# Reshaping a minibinder against an AraC-type DNA-binding domain

The target was an AraC-type DNA-binding domain-containing protein from an unclassified Pantoea.

Target sequence: MVDSQKIIEGLTDWINLRLSEPLTIDKIAHRSGYTKWHLQRMFRRVKGTTLIAYIRNQRLEKAYAELLQTADSLSTVAQRNGFNSPESFSRAFTQRFILTPTEFRRIHNSAD

Starting binder: DEEKEKEKIRRLKIAYQFVLLFLSEYENGNLSEKQLKEYLEILASAYERIINGDDDYYIYYDQ

Co-folded model of the target and the binder:
Amino acid sequence: MVDSQKIIEGLTDWINLRLSEPLTIDKIAHRSGYTKWHLQRMFRRVKGTTLIAYIRNQRLEKAYAELLQTADSLSTVAQRNGFNSPESFSRAFTQRFILTPTEFRRIHNSAD
Amino acid sequence: DEEKEKEKIRRLKIAYQFVLLFLSEYENGNLSEKQLKEYLEILASAYERIINGDDDYYIYYDQ
């Protein structure tokens, strides 16, 4: 590897533009030119987290914005951001942001 | 255990920042007294979840 950090930065830039699309490890590995195993190892070394955890966290940030900007149901927001259920979405969201998605919307809608 | 405690403190700091925000918005006239009360009650619920270790993850994954 000549420059793992540059490779990973380019990959995350590409990922962040495509968070609303299906993103599989296969697709990401193909884009990178590395095997899944080498990619995940390199990604963990550079970013300090797994590729899957990185994508999940970026999608939670996107879901945060969607909850504030749209009236879409929690089920719709969860599905669009790759969560298996509204419950798993709510759990991940609350762990990251301390408020439930419903609580977040109540605060935002009331202030508007 | 130590990592759980660190995470709890981190989440409490976030909750504290929300309190400061809502009080500032109230002082600036951007929230009514009723809204401030409602928002502080929401934060109280979040505090209880943090302190009790009521992790939604454990609830959803039923042992």

All structures and binding outcomes here were computed, and none was measured.

## The second helix and the tail

The first trial, Y39L, replaced a tyrosine in the binder's second helix that lay against target Ile107 and Ser110 and hydrogen-bonded to the Ile107 backbone. With leucine in place, the target was predicted to be engaged about as well as by the starting design, which remained the reference. Leu39 touched only Ile107, and binder Glu38 lost its salt bridge to target Arg106. Hydrophobic contact with Ile107 was perhaps enough.

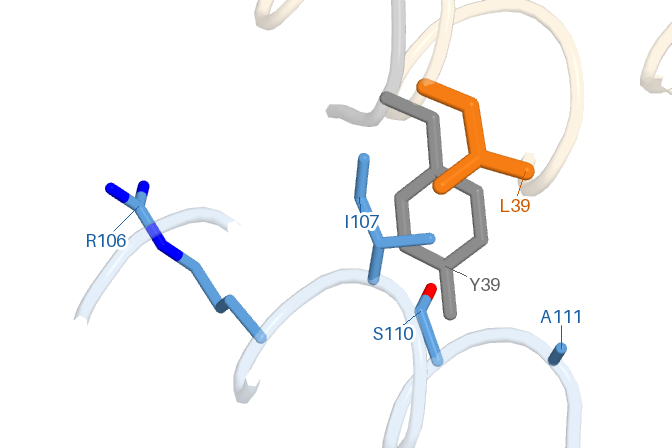
Y39L near target Arg106, Ile107 and Ser110, with the old side chain gray, the new one orange and target residues blue. Each close-up shows one of several predicted models, with close polar atoms joined by dashes; the text goes by what most predictions agree on, which may be fewer bonds.

Further along that helix, A46G altered an alanine that just grazed target Ile98 and Leu99. Against the reference, predicted binding was weaker. The variant could not be placed reliably on the target, possibly because flexible glycine loosened the helix.

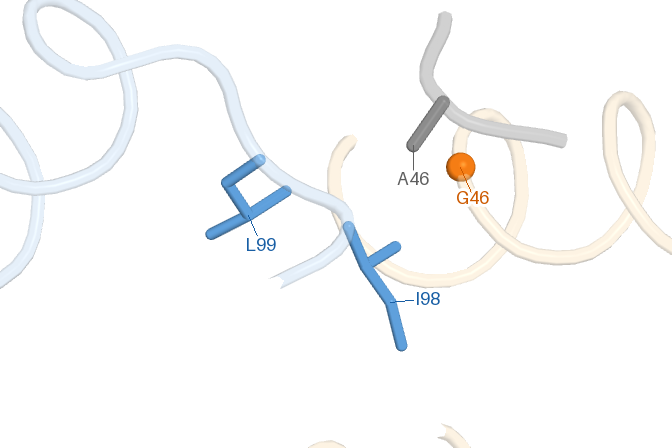
A46G beside target Ile98 and Leu99.

Y57D changed a tyrosine in the binder's C-terminal tail that had no consistent contact with the target. Edited this way, the binder was expected to bind more strongly, and it became the reference. Asp57 made no lasting contact either, but the binder repositioned: its Arg49 and Asp55 reached target Thr94, while its Gln35 lost a hydrogen bond to the target's Ser110 backbone. The benefit was presumably indirect.

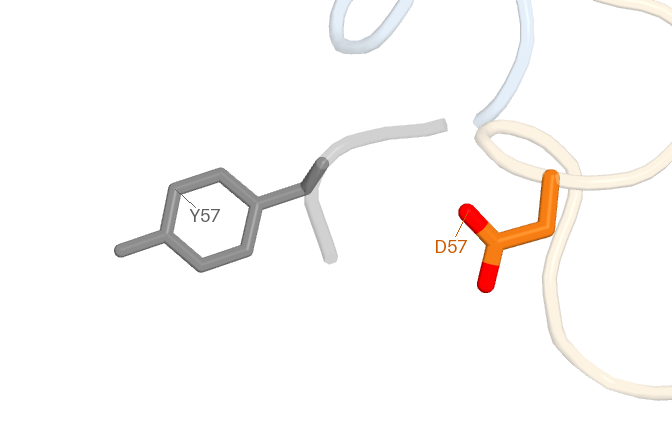
Y57D, with the old binder laid onto the new pose and no target residue close enough to draw.

## The two helices around target Ile98 and Ile107

E7K reversed the charge of a first-helix glutamate that only brushed target Gln95. According to the model, it probably impaired recognition, and it was dropped. Lys7 had no persistent partner, though losing so faint a contact explains little.

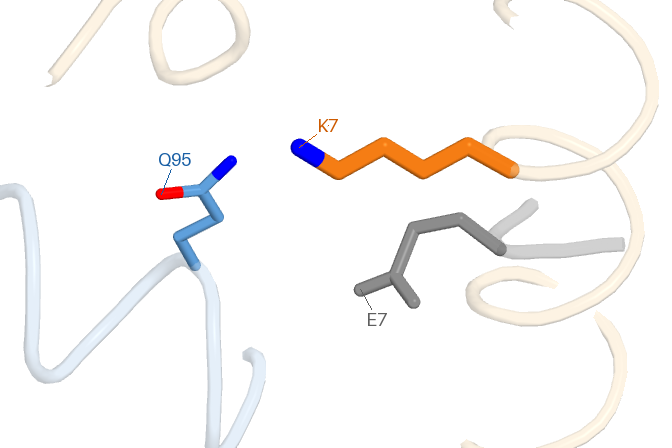
E7K near target Gln95.

I14K+A46Q changed a residue on each helix: Ile14 had rested against target Ile98, and Ala46 had grazed target Ile98 and Leu99. Carrying both, the modelled complex appeared far less stable than the reference, and no dependable pose emerged. Two long polar side chains may have been hard to fit around this hydrophobic patch in the binder as it then stood.

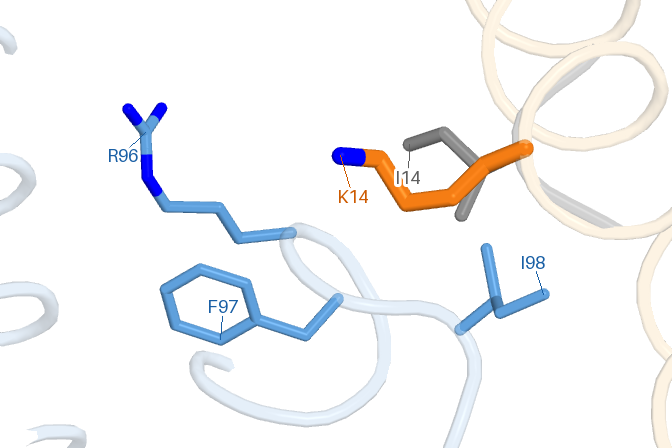
I14K near target Arg96, Phe97 and Ile98, with the variant laid onto the earlier design's pose.

Y39A returned to Tyr39, which in the reference touched target Ile107 and hydrogen-bonded to Ser110. With alanine there, predicted engagement was worse, and the reference stood. Ala39 still met Ile107, but the binder moved. Its Leu43 took over from its Phe18 against target Leu99, and its Arg49 and Asp55 left target Thr94. Without other adjustments, alanine may have left a gap that leucine had filled.

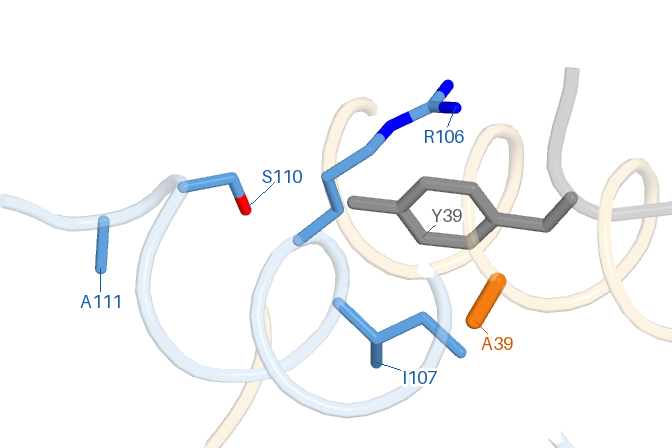
Y39A near target Arg106, Ile107 and Ser110.

Y39A+I42L paired that change with one a turn away, where Ile42 lay against target Glu103 and Ile107. Compared with the reference, predicted binding was stronger, and both changes were carried forward. Ala39 kept its contact with Ile107, and Leu42 added target Leu99 to the isoleucine's partners. The binder reseated, bringing its Ala15 onto target Ile98 and moving its Phe18 from target Ile98 and Leu99 to Phe97 and Phe104.

Since Y39A alone had fared worse, I42L made the difference, although it was never tried beside Tyr39. Leucine branches further from the backbone than isoleucine, which may have suited the closer fit that a small residue 39 allowed.

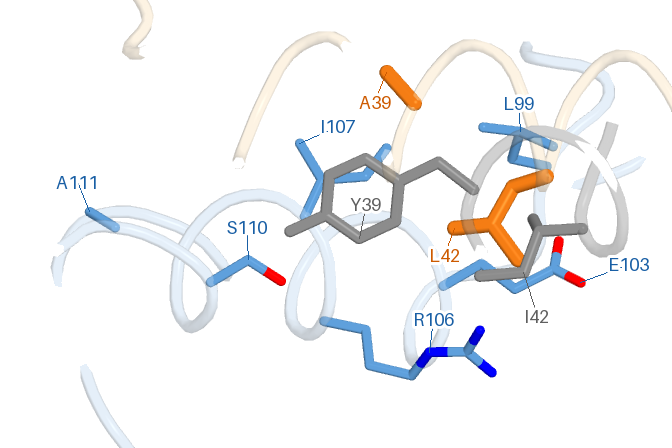
Y39A+I42L near target Leu99, Glu103 and Ile107.

E7F+R11Q+Q35K involved both helices. Glu7 had brushed target Gln95, and Arg11 had touched target Ile98 and hydrogen-bonded to the Thr94 backbone. Gln35 had lain along target Ile107, Ser110 and Ala111, bonding to the His108 backbone. So edited, the binder was expected to bind about as strongly, and the reference was kept.

Phe7 settled against target Gln95, while Gln11 bonded to that residue's backbone and retained Ile98. Lys35 bonded to the target's Arg106 backbone and touched Ile107 and Asp112. As the binder shifted, its Ser32 gained a hydrogen bond to target Asp112, but its Tyr58 left target Thr100 and Glu103. Gains and losses may have cancelled.

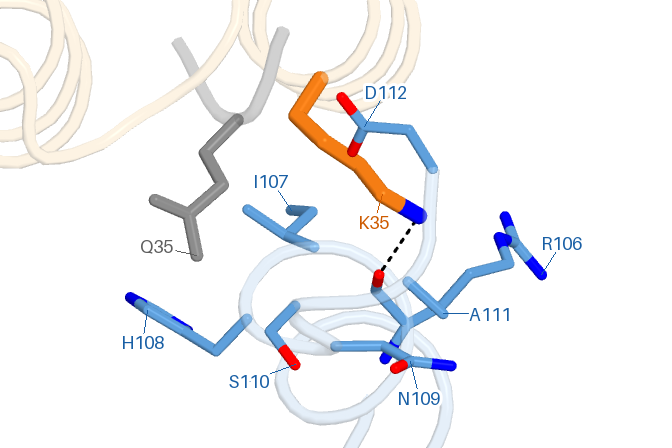
Q35K along target Arg106 to Asp112.

I14K+Q35K+A46Q combined changes seen earlier, removing Ile14 from target Ile98, Ala46 from the edge of target Ile98 and Leu99, and Gln35 from the target's Ile107 to Ala111 stretch. By the model's account, the trio probably enhanced recognition, and it became the reference.

Lys14 lay across target Phe97 and Ile98, Gln46 met Ile98, and Lys35 again reached the Arg106 backbone, Ile107 and Asp112. On the first helix, binder Phe18 gained target Tyr64, and binder Phe22 and Glu25 both gained target His108, although binder Leu42 lost target Ile107 and binder Lys34 lost target Asp112.

Lysine and glutamine can lay their methylene groups on a hydrophobic surface while keeping their polar tips in water, and lysine's charge plausibly suited the target's acidic end. Yet I14K+A46Q had fared far worse before. Lys35, the intervening Y39A+I42L, or both may have accommodated the pair, so no single change can take the credit.

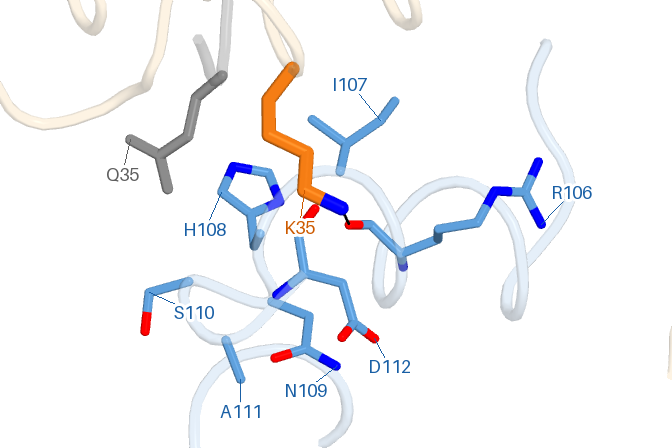
Q35K beside target Arg106, Ile107 and Asp112.

## The chain ends and the site near target Gln95

Y58L+D62E altered the tail, where Tyr58 now had no regular partner and Asp62 hydrogen-bonded to target Ser90 and Thr102 and touched Thr100. With the pair, the modelled complex appeared about as stable as the reference, which stayed. Leu58 remained free, Glu62 moved to target Ala53, and binder Ile59 and Tyr60 found target Gln95, with Tyr60 also reaching target Arg56. The tail had apparently found an equivalent resting place.

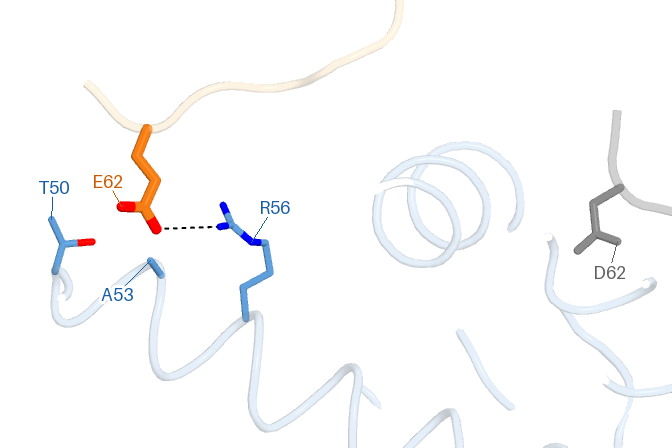
D62E near target Thr50, Ala53 and Arg56, with the old binder laid onto the new pose.

R11Q was then tried alone. Arg11 had hydrogen-bonded to the backbones of target Thr94 and Gln95 and lain against Gln95 and Ile98. With glutamine in its place, the target was predicted to be engaged less well than by the reference. Gln11 kept the Gln95 bond and the Ile98 contact but lost Thr94. Arginine's reach and charge probably suit the carbonyls exposed at the end of this target helix, and companion changes or the different background may have masked the cost earlier.

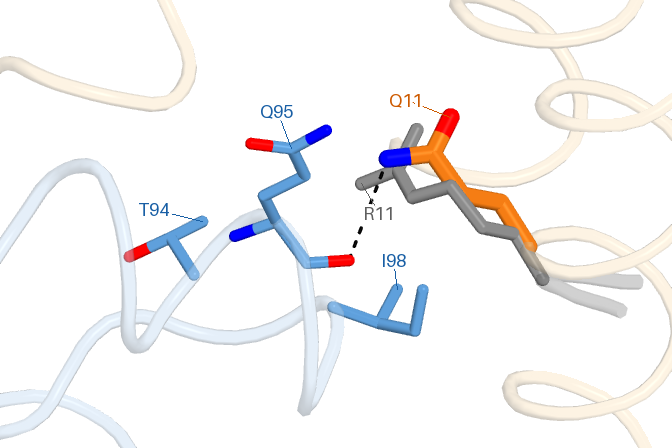
R11Q beside target Thr94, Gln95 and Ile98.

R11Q+D54E+D62E removed the same arginine along with Asp54, which had no consistent partner, and Asp62, which bonded to target Ser90 and Thr102. Against the reference, computed binding was weaker, and the set was dropped. Gln11 behaved as before, and neither glutamate held the target. Losing the arginine could alone account for this.

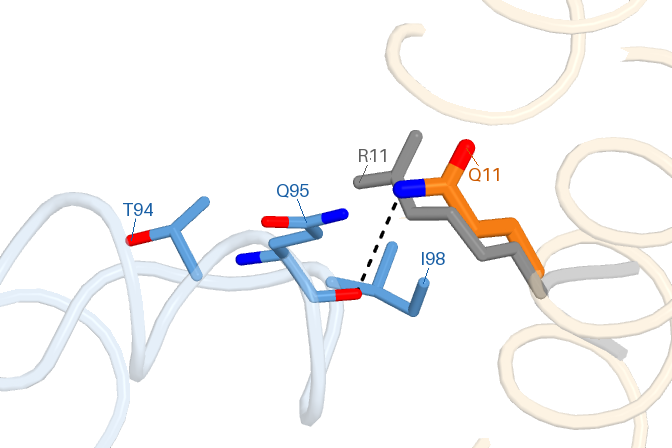
R11Q near target Thr94, Gln95 and Ile98.

Y58L by itself replaced the tail tyrosine that made no lasting target contact. The edited binder was expected to bind about as strongly, and the reference was unchanged. Leu58 also stayed clear, suggesting that the ring contributed little here.

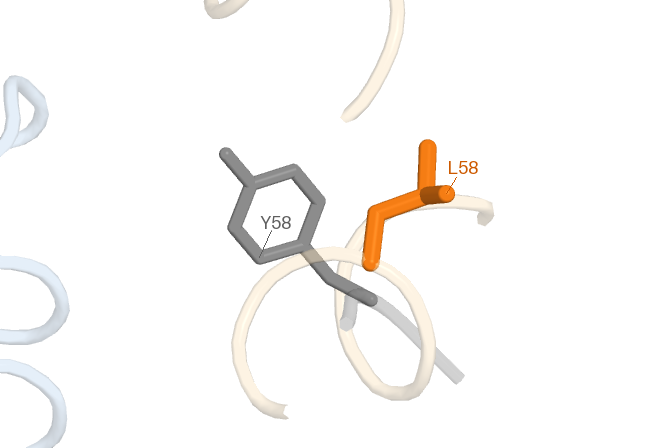
Y58L, with no target residue near enough to draw.

D1S changed the binder's N-terminal aspartate, which had no steady partner on the target. In the model it probably left recognition intact, and it was not adopted. Ser1 was equally uninvolved, as one might expect at a loose chain end.

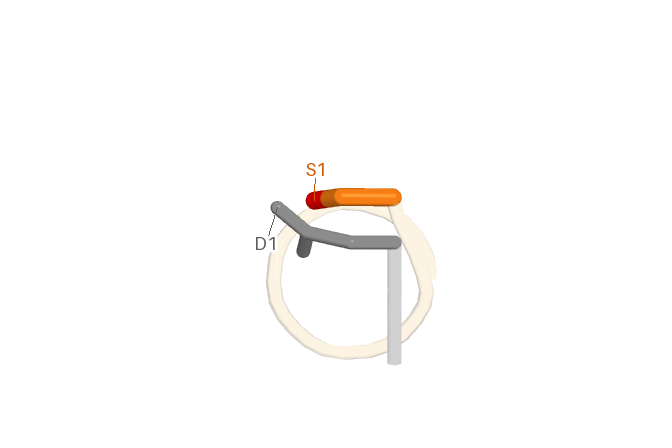
D1S, with no target residue within drawing distance.

## The flanks of the hydrophobic patch

R10D+R11A+K35N replaced three basic residues. Arg10 had bonded to the target's Gln95 backbone, Arg11 to the Thr94 and Gln95 backbones, and Lys35 to the Arg106 backbone. Carrying these changes, the predicted complex appeared far less stable than the reference, with no trustworthy pose. The shorter replacements probably gave up hydrogen bonds on both flanks at once, though their shares cannot be separated.

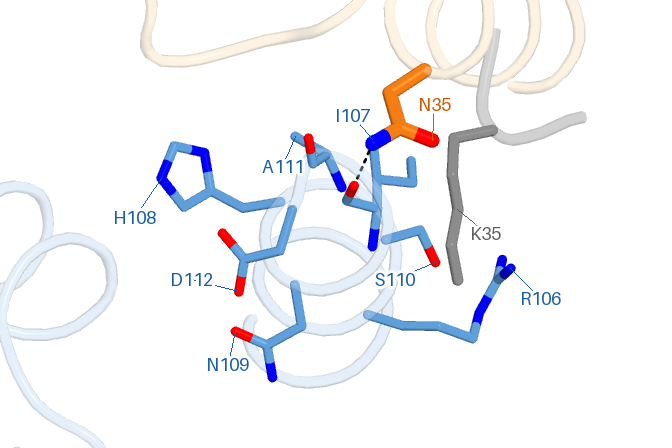
K35N along target Arg106 to Asp112.

I50L exchanged a second-helix isoleucine, resting on target Ile98, for its isomer. With leucine there, predicted engagement was far worse, and the change was discarded. The binder could not be positioned with confidence. Since hydrophobicity hardly changed, side-chain shape probably mattered, either against Ile98 or within the binder.

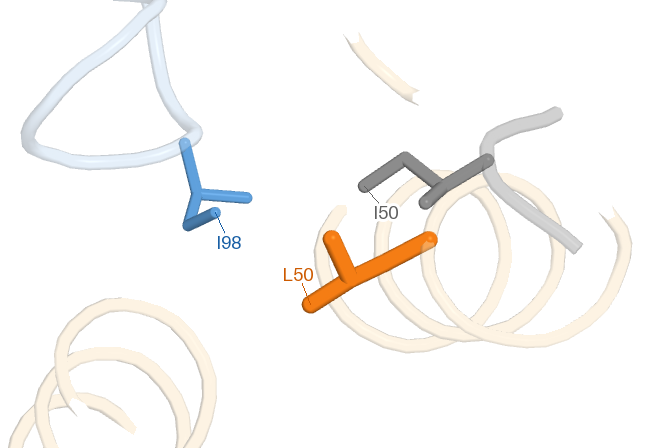
I50L beside target Ile98.

L31K+E38D changed Leu31, which touched target Ile107 from the loop between the helices, and Glu38, which formed a salt bridge with target Arg106. Relative to the reference, computed binding was far weaker, and no reliable pose was found. A charge beside Ile107, an acid too short for Arg106, or both could have been responsible.

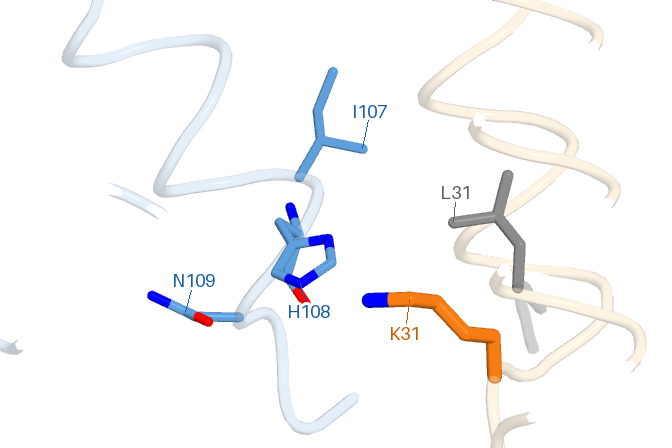
L31K near target Ile107, His108 and Asn109.

## What the target wants

The best design carried I14K+Q35K+Y39A+I42L+A46Q+Y57D. It had a confidently modelled interface and was predicted to bind far better than the start.

Final binder: DEEKEKEKIRRLKKAYQFVLLFLSEYENGNLSEKKLKEALELLASQYERIINGDDDDYIYYDQ

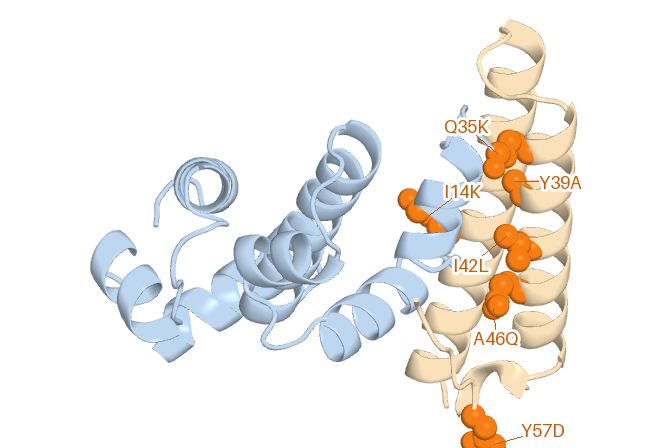
The final complex, with the target pale blue, the binder pale orange and side chains that differ from the start as orange spheres.

The predictions favor close cover of the target's hydrophobic surface. Around target Ile98 and Leu99, that means binder Ala15, Leu42, Leu43 and specifically isoleucine at 50. Binder Phe18 and Phe22 supply aromatic rings against target Phe104 and its neighbors, while binder Leu31 and Ala39 cover target Ile107. Alanine at 39 was favored only with Leu42, and Lys14 and Gln46 only alongside that pair and Lys35.

At the edges, the models favor long charged side chains: binder Arg10 and Arg11 for the target backbone at Thr94 and Gln95, and binder Lys35 and Glu38 for target Arg106. Only Arg11 was tested alone among these. Aspartate was preferred to tyrosine at binder position 57, while positions 1 and 58 tolerated change.

The predictions argue against lysine at binder position 7, glycine at 46 and leucine at 50. They also disfavor shortening Arg11, stripping the three basic residues together, and combining a charge at 31 with a shorter acid at 38.